# Side-chain replacements at a nanobody interface with a cupin domain-containing protein

The target is a cupin domain-containing protein from Gammaproteobacteria, and the binder is a nanobody. Residues are numbered sequentially along each chain.

Target sequence: MKYSSELFLKGSEQERVKVDEGMFRQNLGFNDKLMLCRVNFETGSIGYTHAHPHSQVAYVESGAFDFTIGSETKRLVAGDCAYIPPNEQHGAVCIEAGVLLDIFSPVREDFLEDEDS

Starting binder sequence: QVQLVESGGGLVQAGDSLRLSCAASGLTSKFAVMGWFRQAPGREREFVASIYRLLGRTYGTDSVKGRFAISRDNAKNTMYLQMNSLKPEDTAVYYCAAMGSNPYGGRYDYWGQGTQVTVSS

This is the structural model for those sequences.
Amino acid sequence: MKYSSELFLKGSEQERVKVDEGMFRQNLGFNDKLMLCRVNFETGSIGYTHAHPHSQVAYVESGAFDFTIGSETKRLVAGDCAYIPPNEQHGAVCIEAGVLLDIFSPVREDFLEDEDS
Amino acid sequence: QVQLVESGGGLVQAGDSLRLSCAASGLTSKFAVMGWFRQAPGREREFVASIYRLLGRTYGTDSVKGRFAISRDNAKNTMYLQMNSLKPEDTAVYYCAAMGSNPYGGRYDYWGQGTQVTVSS
């Protein structure tokens, strides 16, 4: 069986999972080929530098973020996005509390395993 | 406590094969992601390959695609790296790594001590 979300998701009904200090994730639409996550950040929260094999787009729904990809850092605000190629080191610092919409391809299988399992 | 122990390294000739093993033990031995990294003298540690537990997807860096294959044996809680068509540039210390309870992902919290692979021309 392939893992997939419901066809219609109401954002207000999706559980917020604490994923680090000041950071909460909601898994939204997904199947084995793609995944959308909504991530809330408090001011000063840090998405620590890391890499993964998934292609990623991070879209700023609200707030302001300093995104670092490789050696380059840019401030992104609502409406802006970052494209992260596979295996590229990246991180973000939340400058003004807000929301990132993270799109991954393929699915982040690691986000589908519960933290307490 | 979690332990990752690599084995299978050694000195081989270009074109040879080796299989590395990583035995995982301890209370939290079921990891969502396990992987292999390598570090040549004077260089940054680099990603080699990873395997995701849920769907079994594997990933590998371009320089090893078609030559290295990662796999795992759930019954033995052991991950493997089959390395074929070895080249002198594959010479490095190879590290087993695993992602712990970091729910955002992307960070390997557990590391083995490494096993040396030396490929002579």

The structures and the binding outcomes described here are all computed, and none of them is an experimental measurement.

## 1. p.Leu54Trp and p.Tyr59Gln

For the p.Leu54Trp, p.Tyr59Gln variant, predicted affinity for the target falls far below that of the starting design, which is the best design so far. Both positions lie in CDR2. Leu54 packs against target residues Tyr3, Glu109 and Leu112, and its backbone hydrogen-bonds to Glu109; Tyr59 rests on target Pro53. The model settles on no reliable placement for the variant, so its new contacts are unknown. Trp is much bulkier than Leu, and Gln lacks an aromatic ring, so either replacement may disturb the packing. The starting design is kept.

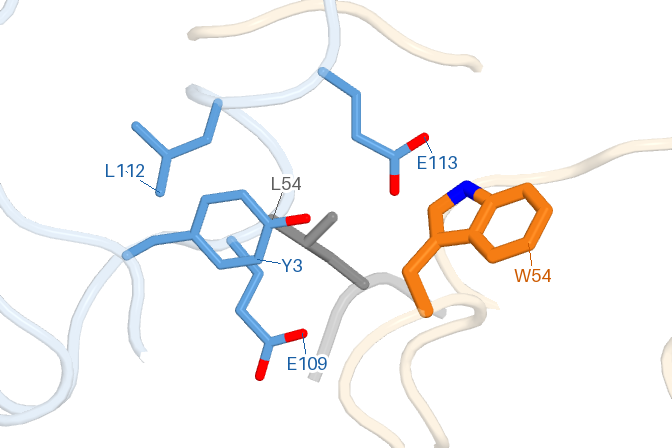
Close-up of p.Leu54Trp laid onto the earlier design's pose, with the old side chain gray, the new one orange and target residues Tyr3, Glu109, Leu112 and Glu113 blue. Dashes in these pictures mark polar contacts in a single prediction; the description keeps to bonds found in a majority of the models.

## 2. p.Arg53Gln and p.Leu55Pro

With p.Arg53Gln and p.Leu55Pro in place, the binder is predicted to underperform the best design so far by a wide margin. In CDR2, Arg53 forms a salt bridge with target Glu113, while Leu55 packs on target Tyr3 and Glu109 and hydrogen-bonds to Glu109 through its backbone. No dependable pose emerges for the pair. Gln is uncharged and cannot replace the salt bridge, which probably contributes to the loss, though the share due to Pro55 remains unresolved. The starting design stays in place.

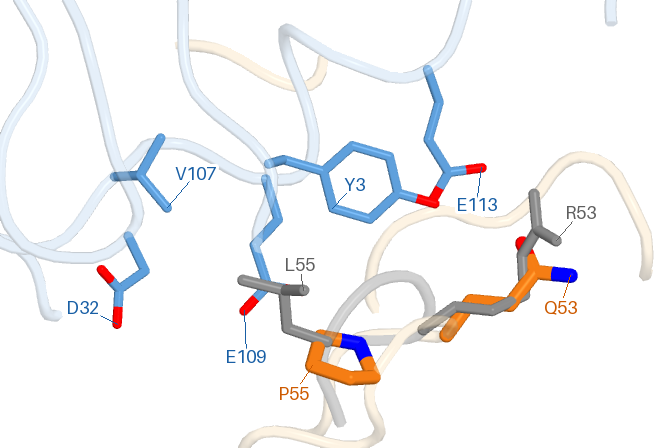
Close-up of p.Leu55Pro and p.Arg53Gln laid onto the earlier design's pose, with target residues Tyr3, Asp32, Val107, Glu109 and Glu113.

## 3. p.Arg57Glu and p.Ser101Gly

Binding to the target after p.Arg57Glu and p.Ser101Gly is, tentatively, predicted to be greatly reduced. Arg57, in CDR2, makes a salt bridge with target Asp32, hydrogen-bonds to that residue's backbone and packs on target Pro106. Ser101, in CDR3, has only marginal contact with target Glu115. The variant's binding mode cannot be modelled with confidence. Glu reverses the charge at position 57 and would face an acidic partner, a likely source of repulsion. The variant is set aside.

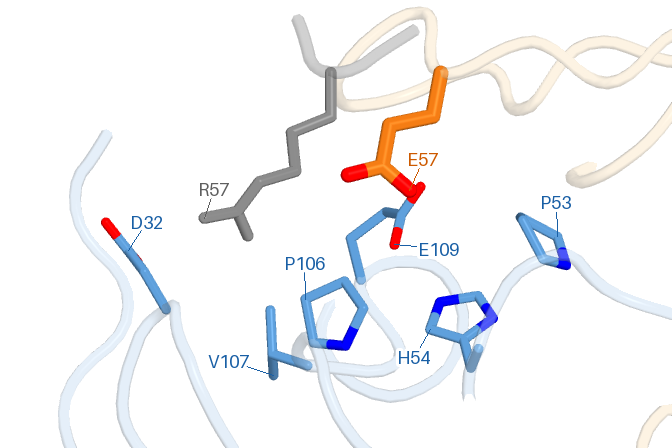
Close-up of p.Arg57Glu with target residues Asp32, Pro53, His54, Pro106, Val107 and Glu109.

## 4. p.Ser101Asp and p.Tyr104Val

Under p.Ser101Asp and p.Tyr104Val, the interface with the target is predicted to become much weaker. Both replacements fall in CDR3. Tyr104 packs among target Val19, Met23, Val39 and His50 and hydrogen-bonds to target Asp102; Ser101 only grazes target Glu115. The new arrangement is not confidently resolved. Val is smaller than Tyr and has no hydroxyl group, so it probably fills the site less well and cannot make the side-chain hydrogen bond. The starting design remains the best design so far.

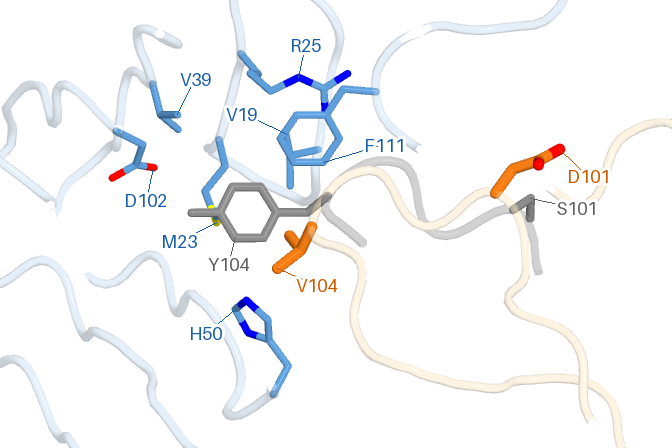
Close-up of p.Tyr104Val and p.Ser101Asp with target residues Val19, Met23, Arg25, Val39, His50, Asp102 and Phe111.

## 5. p.Tyr104Asn and p.Arg107Asp

For p.Tyr104Asn with p.Arg107Asp, the predicted outcome is a large loss of affinity. Tyr104 again gives up its place among target Val19, Met23, Val39 and His50. Arg107, also in CDR3, forms a salt bridge with target Asp20 and packs on target Tyr48. The model offers no trustworthy view of the replacements' contacts. Asp107 would set a negative charge against Asp20, which plausibly disfavors binding, but Asn104 changes at the same time and the two effects cannot be separated. Neither replacement is retained.

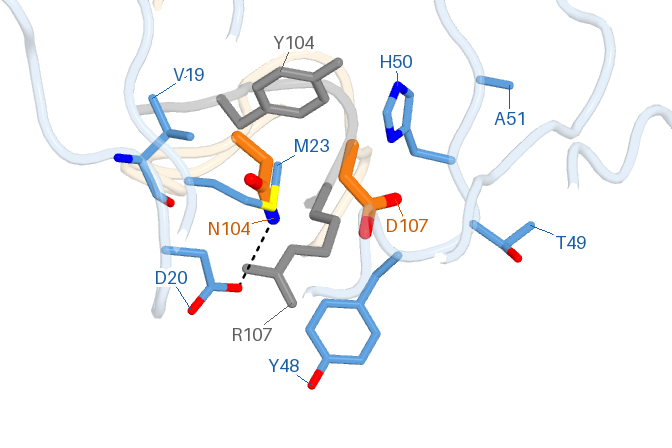
Close-up of p.Tyr104Asn and p.Arg107Asp with target residues Val19, Asp20, Met23, Tyr48, Thr49, His50 and Ala51.

## 6. p.Arg53Tyr and p.Tyr104Ser

Carrying p.Arg53Tyr and p.Tyr104Ser, the binder is expected to bind the target much less readily. Arg53 loses the charge that pairs with target Glu113, and Tyr104 is reduced to a small polar side chain where Tyr contacts target Val19, Met23, Val39 and His50. How the variant would sit on the target is left uncertain. Ser is probably too small to replace the broad contact made by Tyr. The starting design carries forward.

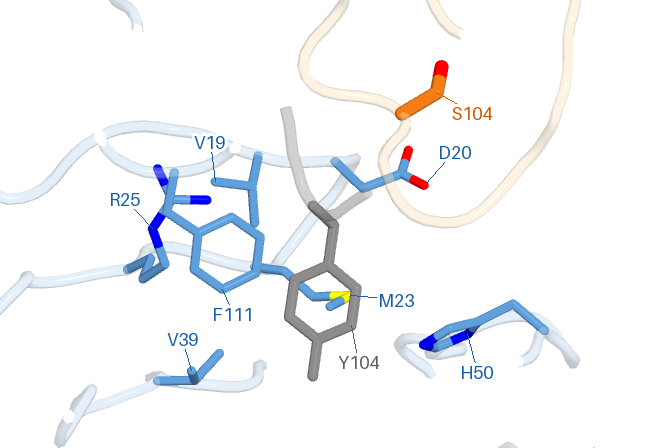
Close-up of p.Tyr104Ser laid onto the earlier design's pose, with target residues Val19, Asp20, Met23, Arg25, Val39, His50 and Phe111.

## 7. p.Leu54Tyr and p.Pro103Tyr

For the p.Leu54Tyr, p.Pro103Tyr variant, predicted affinity for the target falls far below that of the best design so far. Leu54 packs on target Tyr3, Glu109 and Leu112. Pro103, in CDR3, packs on target Val19 and hydrogen-bonds to target Arg25 through its backbone. The prediction gives no secure pose for either new Tyr. Both are larger than the residues they replace, so crowding is a reasonable inference, but not a demonstrated one. The starting design is unchanged.

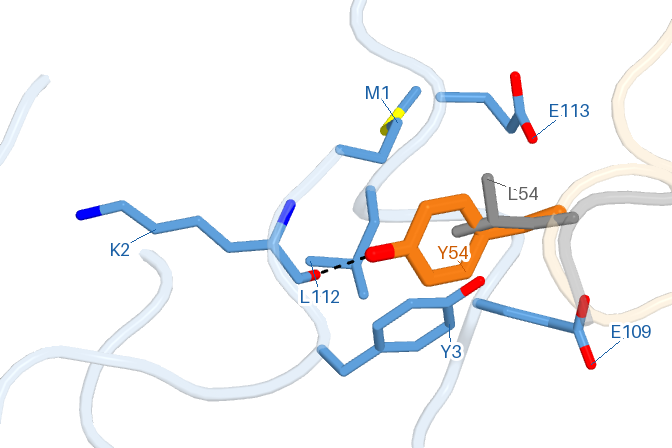
Close-up of p.Leu54Tyr with target residues Met1, Lys2, Tyr3, Glu109, Leu112 and Glu113.

## 8. p.Ala32Glu and p.Leu54Asn

With p.Ala32Glu and p.Leu54Asn in place, the binder is predicted to underperform the best design so far by a wide margin. Ala32, in CDR1, packs on target Asp110, and Leu54 packs on target Tyr3, Glu109 and Leu112. The replacements' own contacts remain undefined. Glu32 would bring a negative charge towards Asp110, while Asn54 exchanges a nonpolar side chain for a polar one; either change could plausibly hurt. The variant is not carried forward.

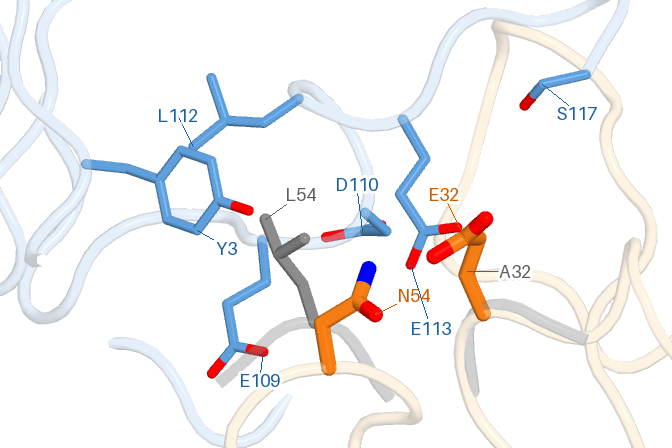
Close-up of p.Leu54Asn and p.Ala32Glu laid onto the earlier design's pose, with target residues Tyr3, Glu109, Asp110, Leu112, Glu113 and Ser117.

## 9. p.Tyr59Ser and p.Ser101Thr

Binding to the target after p.Tyr59Ser and p.Ser101Thr is, tentatively, predicted to be greatly reduced. Tyr59 packs on target Pro53, whereas Ser101 has little contact beyond a light touch on target Glu115. No firm structural model is available for the variant. Ser removes the large aromatic surface at position 59, the likelier of the two changes to matter, although the pairing leaves this unproven. The starting design holds its place.

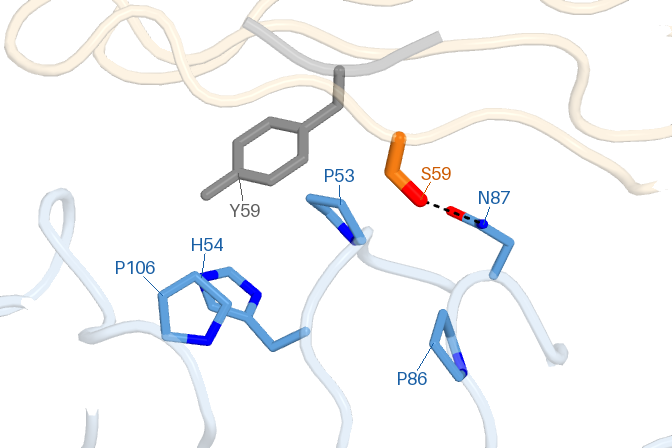
Close-up of p.Tyr59Ser with target residues Pro53, His54, Pro86, Asn87 and Pro106.

## 10. p.Leu54Tyr and p.Arg57Ala

Under p.Leu54Tyr and p.Arg57Ala, the interface with the target is predicted to become much weaker. Tyr54 replaces the Leu that packs on target Tyr3, Glu109 and Leu112. Ala57 replaces the Arg that pairs with target Asp32 and packs on target Pro106. Once more, the bound arrangement is not reliably predicted. Ala has neither the charge nor the length of Arg, so the side-chain interactions with Asp32 are presumably lost. The starting design is still the best design so far.

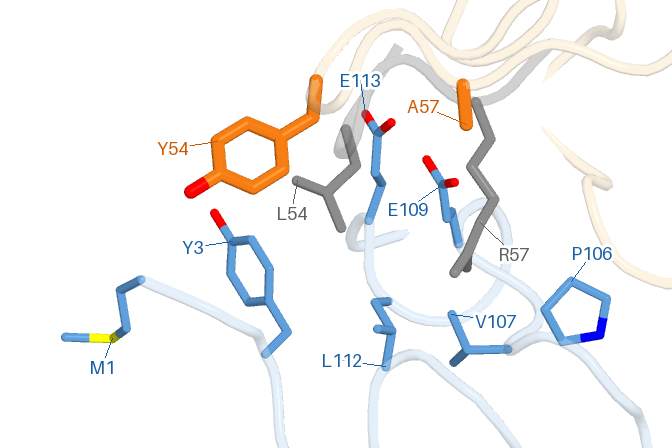
Close-up of p.Leu54Tyr and p.Arg57Ala laid onto the earlier design's pose, with target residues Met1, Tyr3, Pro106, Val107, Glu109, Leu112 and Glu113.

## 11. p.Pro103Lys and p.Gly106Ala

For p.Pro103Lys with p.Gly106Ala, the predicted outcome is a gain of affinity. In CDR3, Lys103 keeps the packing on target Val19 and the backbone hydrogen bond to target Arg25, and adds packing and a salt bridge with target Glu115. Gly106 makes only slight contact with target His50, Ala51 and Arg108; Ala106 packs on target His52. The new pairing of opposite charges probably helps, but the contribution of Ala106 is not isolated. Both replacements are carried forward, and this variant becomes the best design so far.

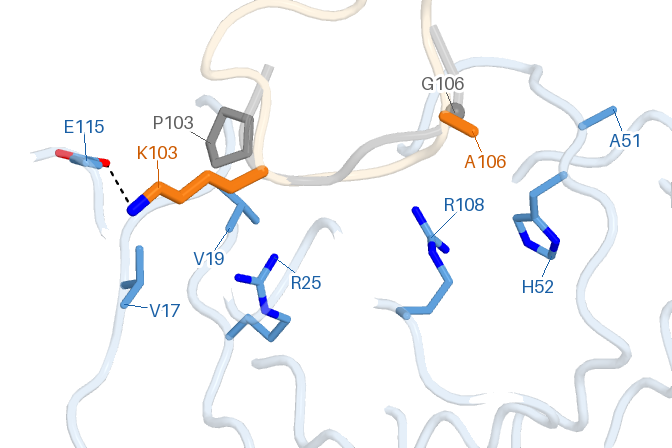
Close-up of p.Pro103Lys and p.Gly106Ala with target residues Val17, Val19, Arg25, Ala51, His52, Arg108 and Glu115.

## 12. p.Gly56His and p.Arg57Tyr

Carrying p.Gly56His and p.Arg57Tyr, the binder is expected to bind the target much less readily. Gly56, in CDR2, only brushes target Glu109. Its neighbor Arg57 forms the salt bridge with target Asp32, hydrogen-bonds to that residue's backbone and packs on target Pro106. The variant's contacts cannot be assigned with confidence. Tyr57 lacks the positive charge needed to pair with Asp32, a probable part of the loss, while the effect of His56 is unknown. The design with Lys103 and Ala106 is kept.

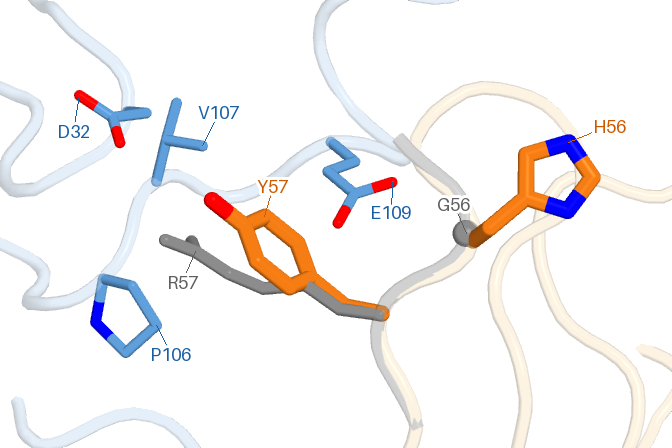
Close-up of p.Arg57Tyr and p.Gly56His laid onto the earlier design's pose, with target residues Asp32, Pro106, Val107 and Glu109.

## 13. p.Tyr59His and p.Lys103Asp

For the p.Tyr59His, p.Lys103Asp variant, predicted affinity for the target falls far below that of the best design so far. Tyr59 packs on target Pro53, and Lys103 forms its salt bridge with target Glu115. The computed pose is too uncertain to show what replaces these contacts. Asp103 reverses the charge and would meet Glu115 as a like charge, which probably disfavors the interface. His59 may also contribute. Lys103 and Tyr59 both remain.

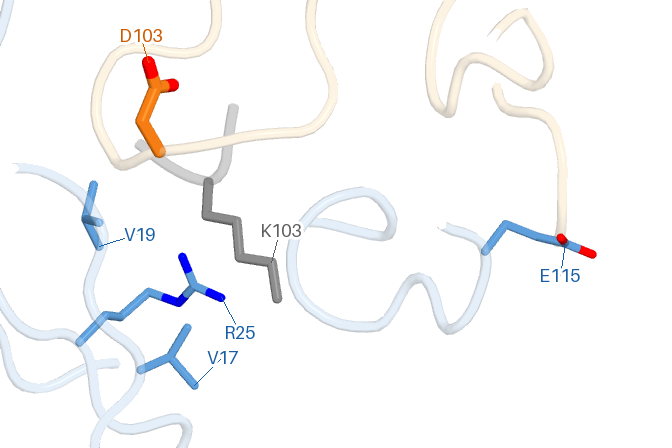
Close-up of p.Lys103Asp with target residues Val17, Val19, Arg25 and Glu115.

## 14. p.Tyr59Gln and p.Arg107Ile

With p.Tyr59Gln and p.Arg107Ile in place, the binder is predicted to underperform the best design so far by a wide margin. Tyr59 still packs on target Pro53, but in this design Arg107 has only weak contact with target Asp20 and Tyr48. The variant yields no convincing pose. Losing the aromatic side chain at position 59 may matter; the slight contacts of Arg107 do not by themselves explain so large a drop. The best design so far is unchanged.

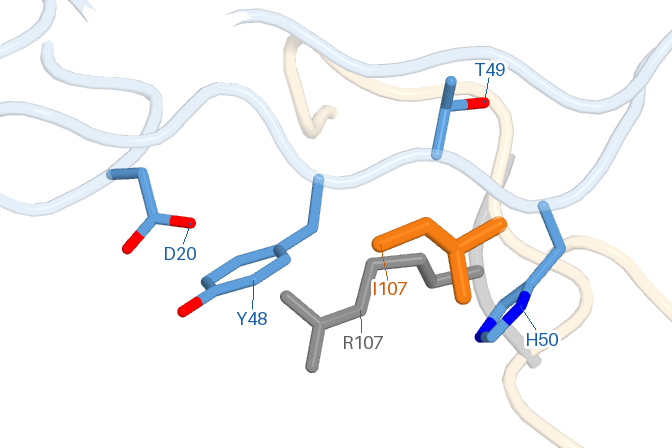
Close-up of p.Arg107Ile with target residues Asp20, Tyr48, Thr49 and His50.

## 15. p.Arg53His and p.Arg57Leu

Binding to the target after p.Arg53His and p.Arg57Leu is, tentatively, predicted to be greatly reduced. The two CDR2 arginines form salt bridges with different acidic target residues, Arg53 with Glu113 and Arg57 with Asp32. The replacements' placement is unresolved. Leu cannot carry a charge and His is often neutral, so both pairings are probably weakened or lost, though the variant does not show which matters more. Both arginines are retained.

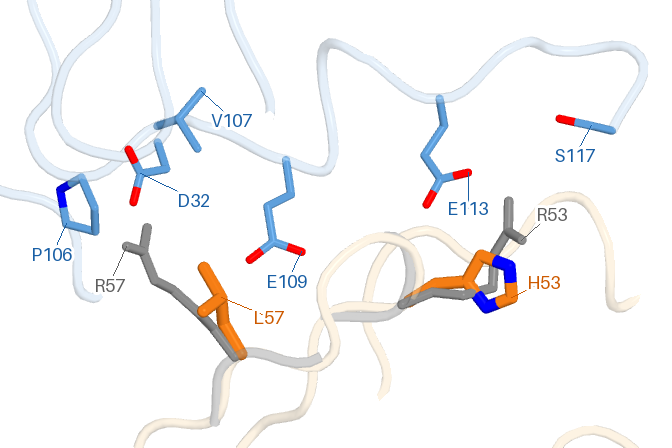
Close-up of p.Arg57Leu and p.Arg53His laid onto the earlier design's pose, with target residues Asp32, Pro106, Val107, Glu109, Glu113 and Ser117.

## 16. p.Arg53Lys and p.Arg107Lys

Under p.Arg53Lys and p.Arg107Lys, the interface with the target is predicted to become much stronger. Lys53 preserves the salt bridge with target Glu113 and also packs on it; Lys107 packs on target Tyr48. Elsewhere, Leu55 gains packing on target Asp32, and Asn102 gains a hydrogen bond to target Arg25 and a backbone-to-backbone one with target Asp110. Both replacements conserve positive charge, which suits the acidic surroundings, but this alone does not explain so large a gain. Both are carried forward in the new best design so far.

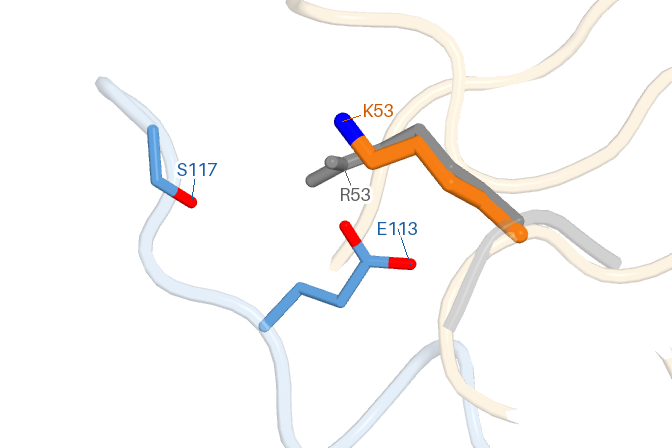
Close-up of p.Arg53Lys with target residues Glu113 and Ser117.

## 17. p.Ser101Lys and p.Ala106Asp

For p.Ser101Lys with p.Ala106Asp, the predicted outcome is a large loss of affinity. This time the contacts are visible. Lys101 keeps the packing on target Glu113 and adds a salt bridge with target Asp114. Asp106 gains a hydrogen bond to target His50 and a salt bridge with target Arg108, but lies close to the like-charged target Asp110. Backbone hydrogen bonds from Asn102 to Asp110, Lys103 to Arg25 and Gly105 to Tyr48 disappear. Their loss may outweigh the new contacts. The previous design is kept.

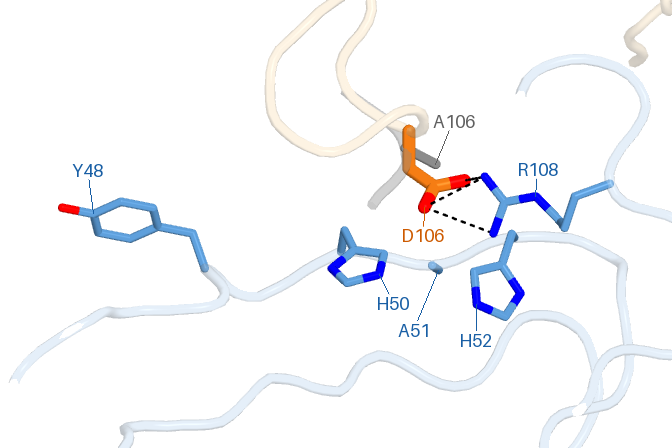
Close-up of p.Ala106Asp with target residues Tyr48, His50, Ala51, His52 and Arg108.

## The final design

The overall best is the variant carrying p.Arg53Lys, p.Pro103Lys, p.Gly106Ala and p.Arg107Lys, which is predicted to bind far better than the starting design.

Final binder sequence: QVQLVESGGGLVQAGDSLRLSCAASGLTSKFAVMGWFRQAPGREREFVASIYKLLGRTYGTDSVKGRFAISRDNAKNTMYLQMNSLKPEDTAVYYCAAMGSNKYGAKYDYWGQGTQVTVSS

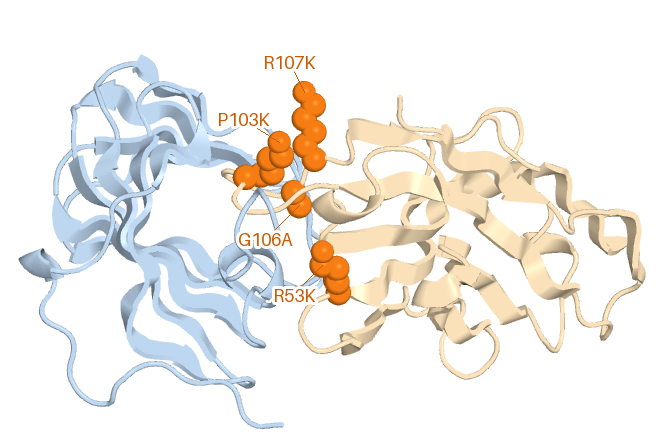
The whole final complex, with the target pale blue, the binder pale orange and the side chains that differ from the start shown as orange spheres.

## What this target wants from a binder

The predictions favor a binder that meets the target's acidic residues with positive charge and its nonpolar patches with well-fitted side chains. In CDR2, position 53 favors a basic residue opposite Glu113: Lys appears in the best design, whereas Gln, Tyr and His all occur in losing variants. Position 57 favors Arg beside Asp32 and Pro106; Glu, Ala, Tyr and Leu all accompany large losses.

Leu54 appears well suited to its site against Tyr3, Glu109 and Leu112, since variants with Trp, Tyr or Asn fare much worse. Tyr59, near Pro53, is likewise best left aromatic and full-sized, as Gln, Ser and His all accompany losses. Leu55 is worth keeping, although Pro is its only tested alternative.

In CDR3, Tyr104 carries a broad contact that Val, Asn and Ser do not appear to replace. Position 103 tolerates Lys and seems to benefit from it, whereas variants with Tyr or Asp lose affinity; the salt bridge to Glu115 seen when Lys103 first appears is absent from the final interface, so its value is uncertain. Lys also suits position 107, and variants with Asp or Ile there do poorly. Small Ala is accepted at position 106, while Asp is better avoided.

Added negative charge is the clearest warning: every variant that introduces Asp or Glu is predicted to bind much worse. Extra positive charge is no guarantee, however, as the Lys101 variant shows. Because every replacement is tested alongside another, these preferences remain inferences about positions, not isolated effects.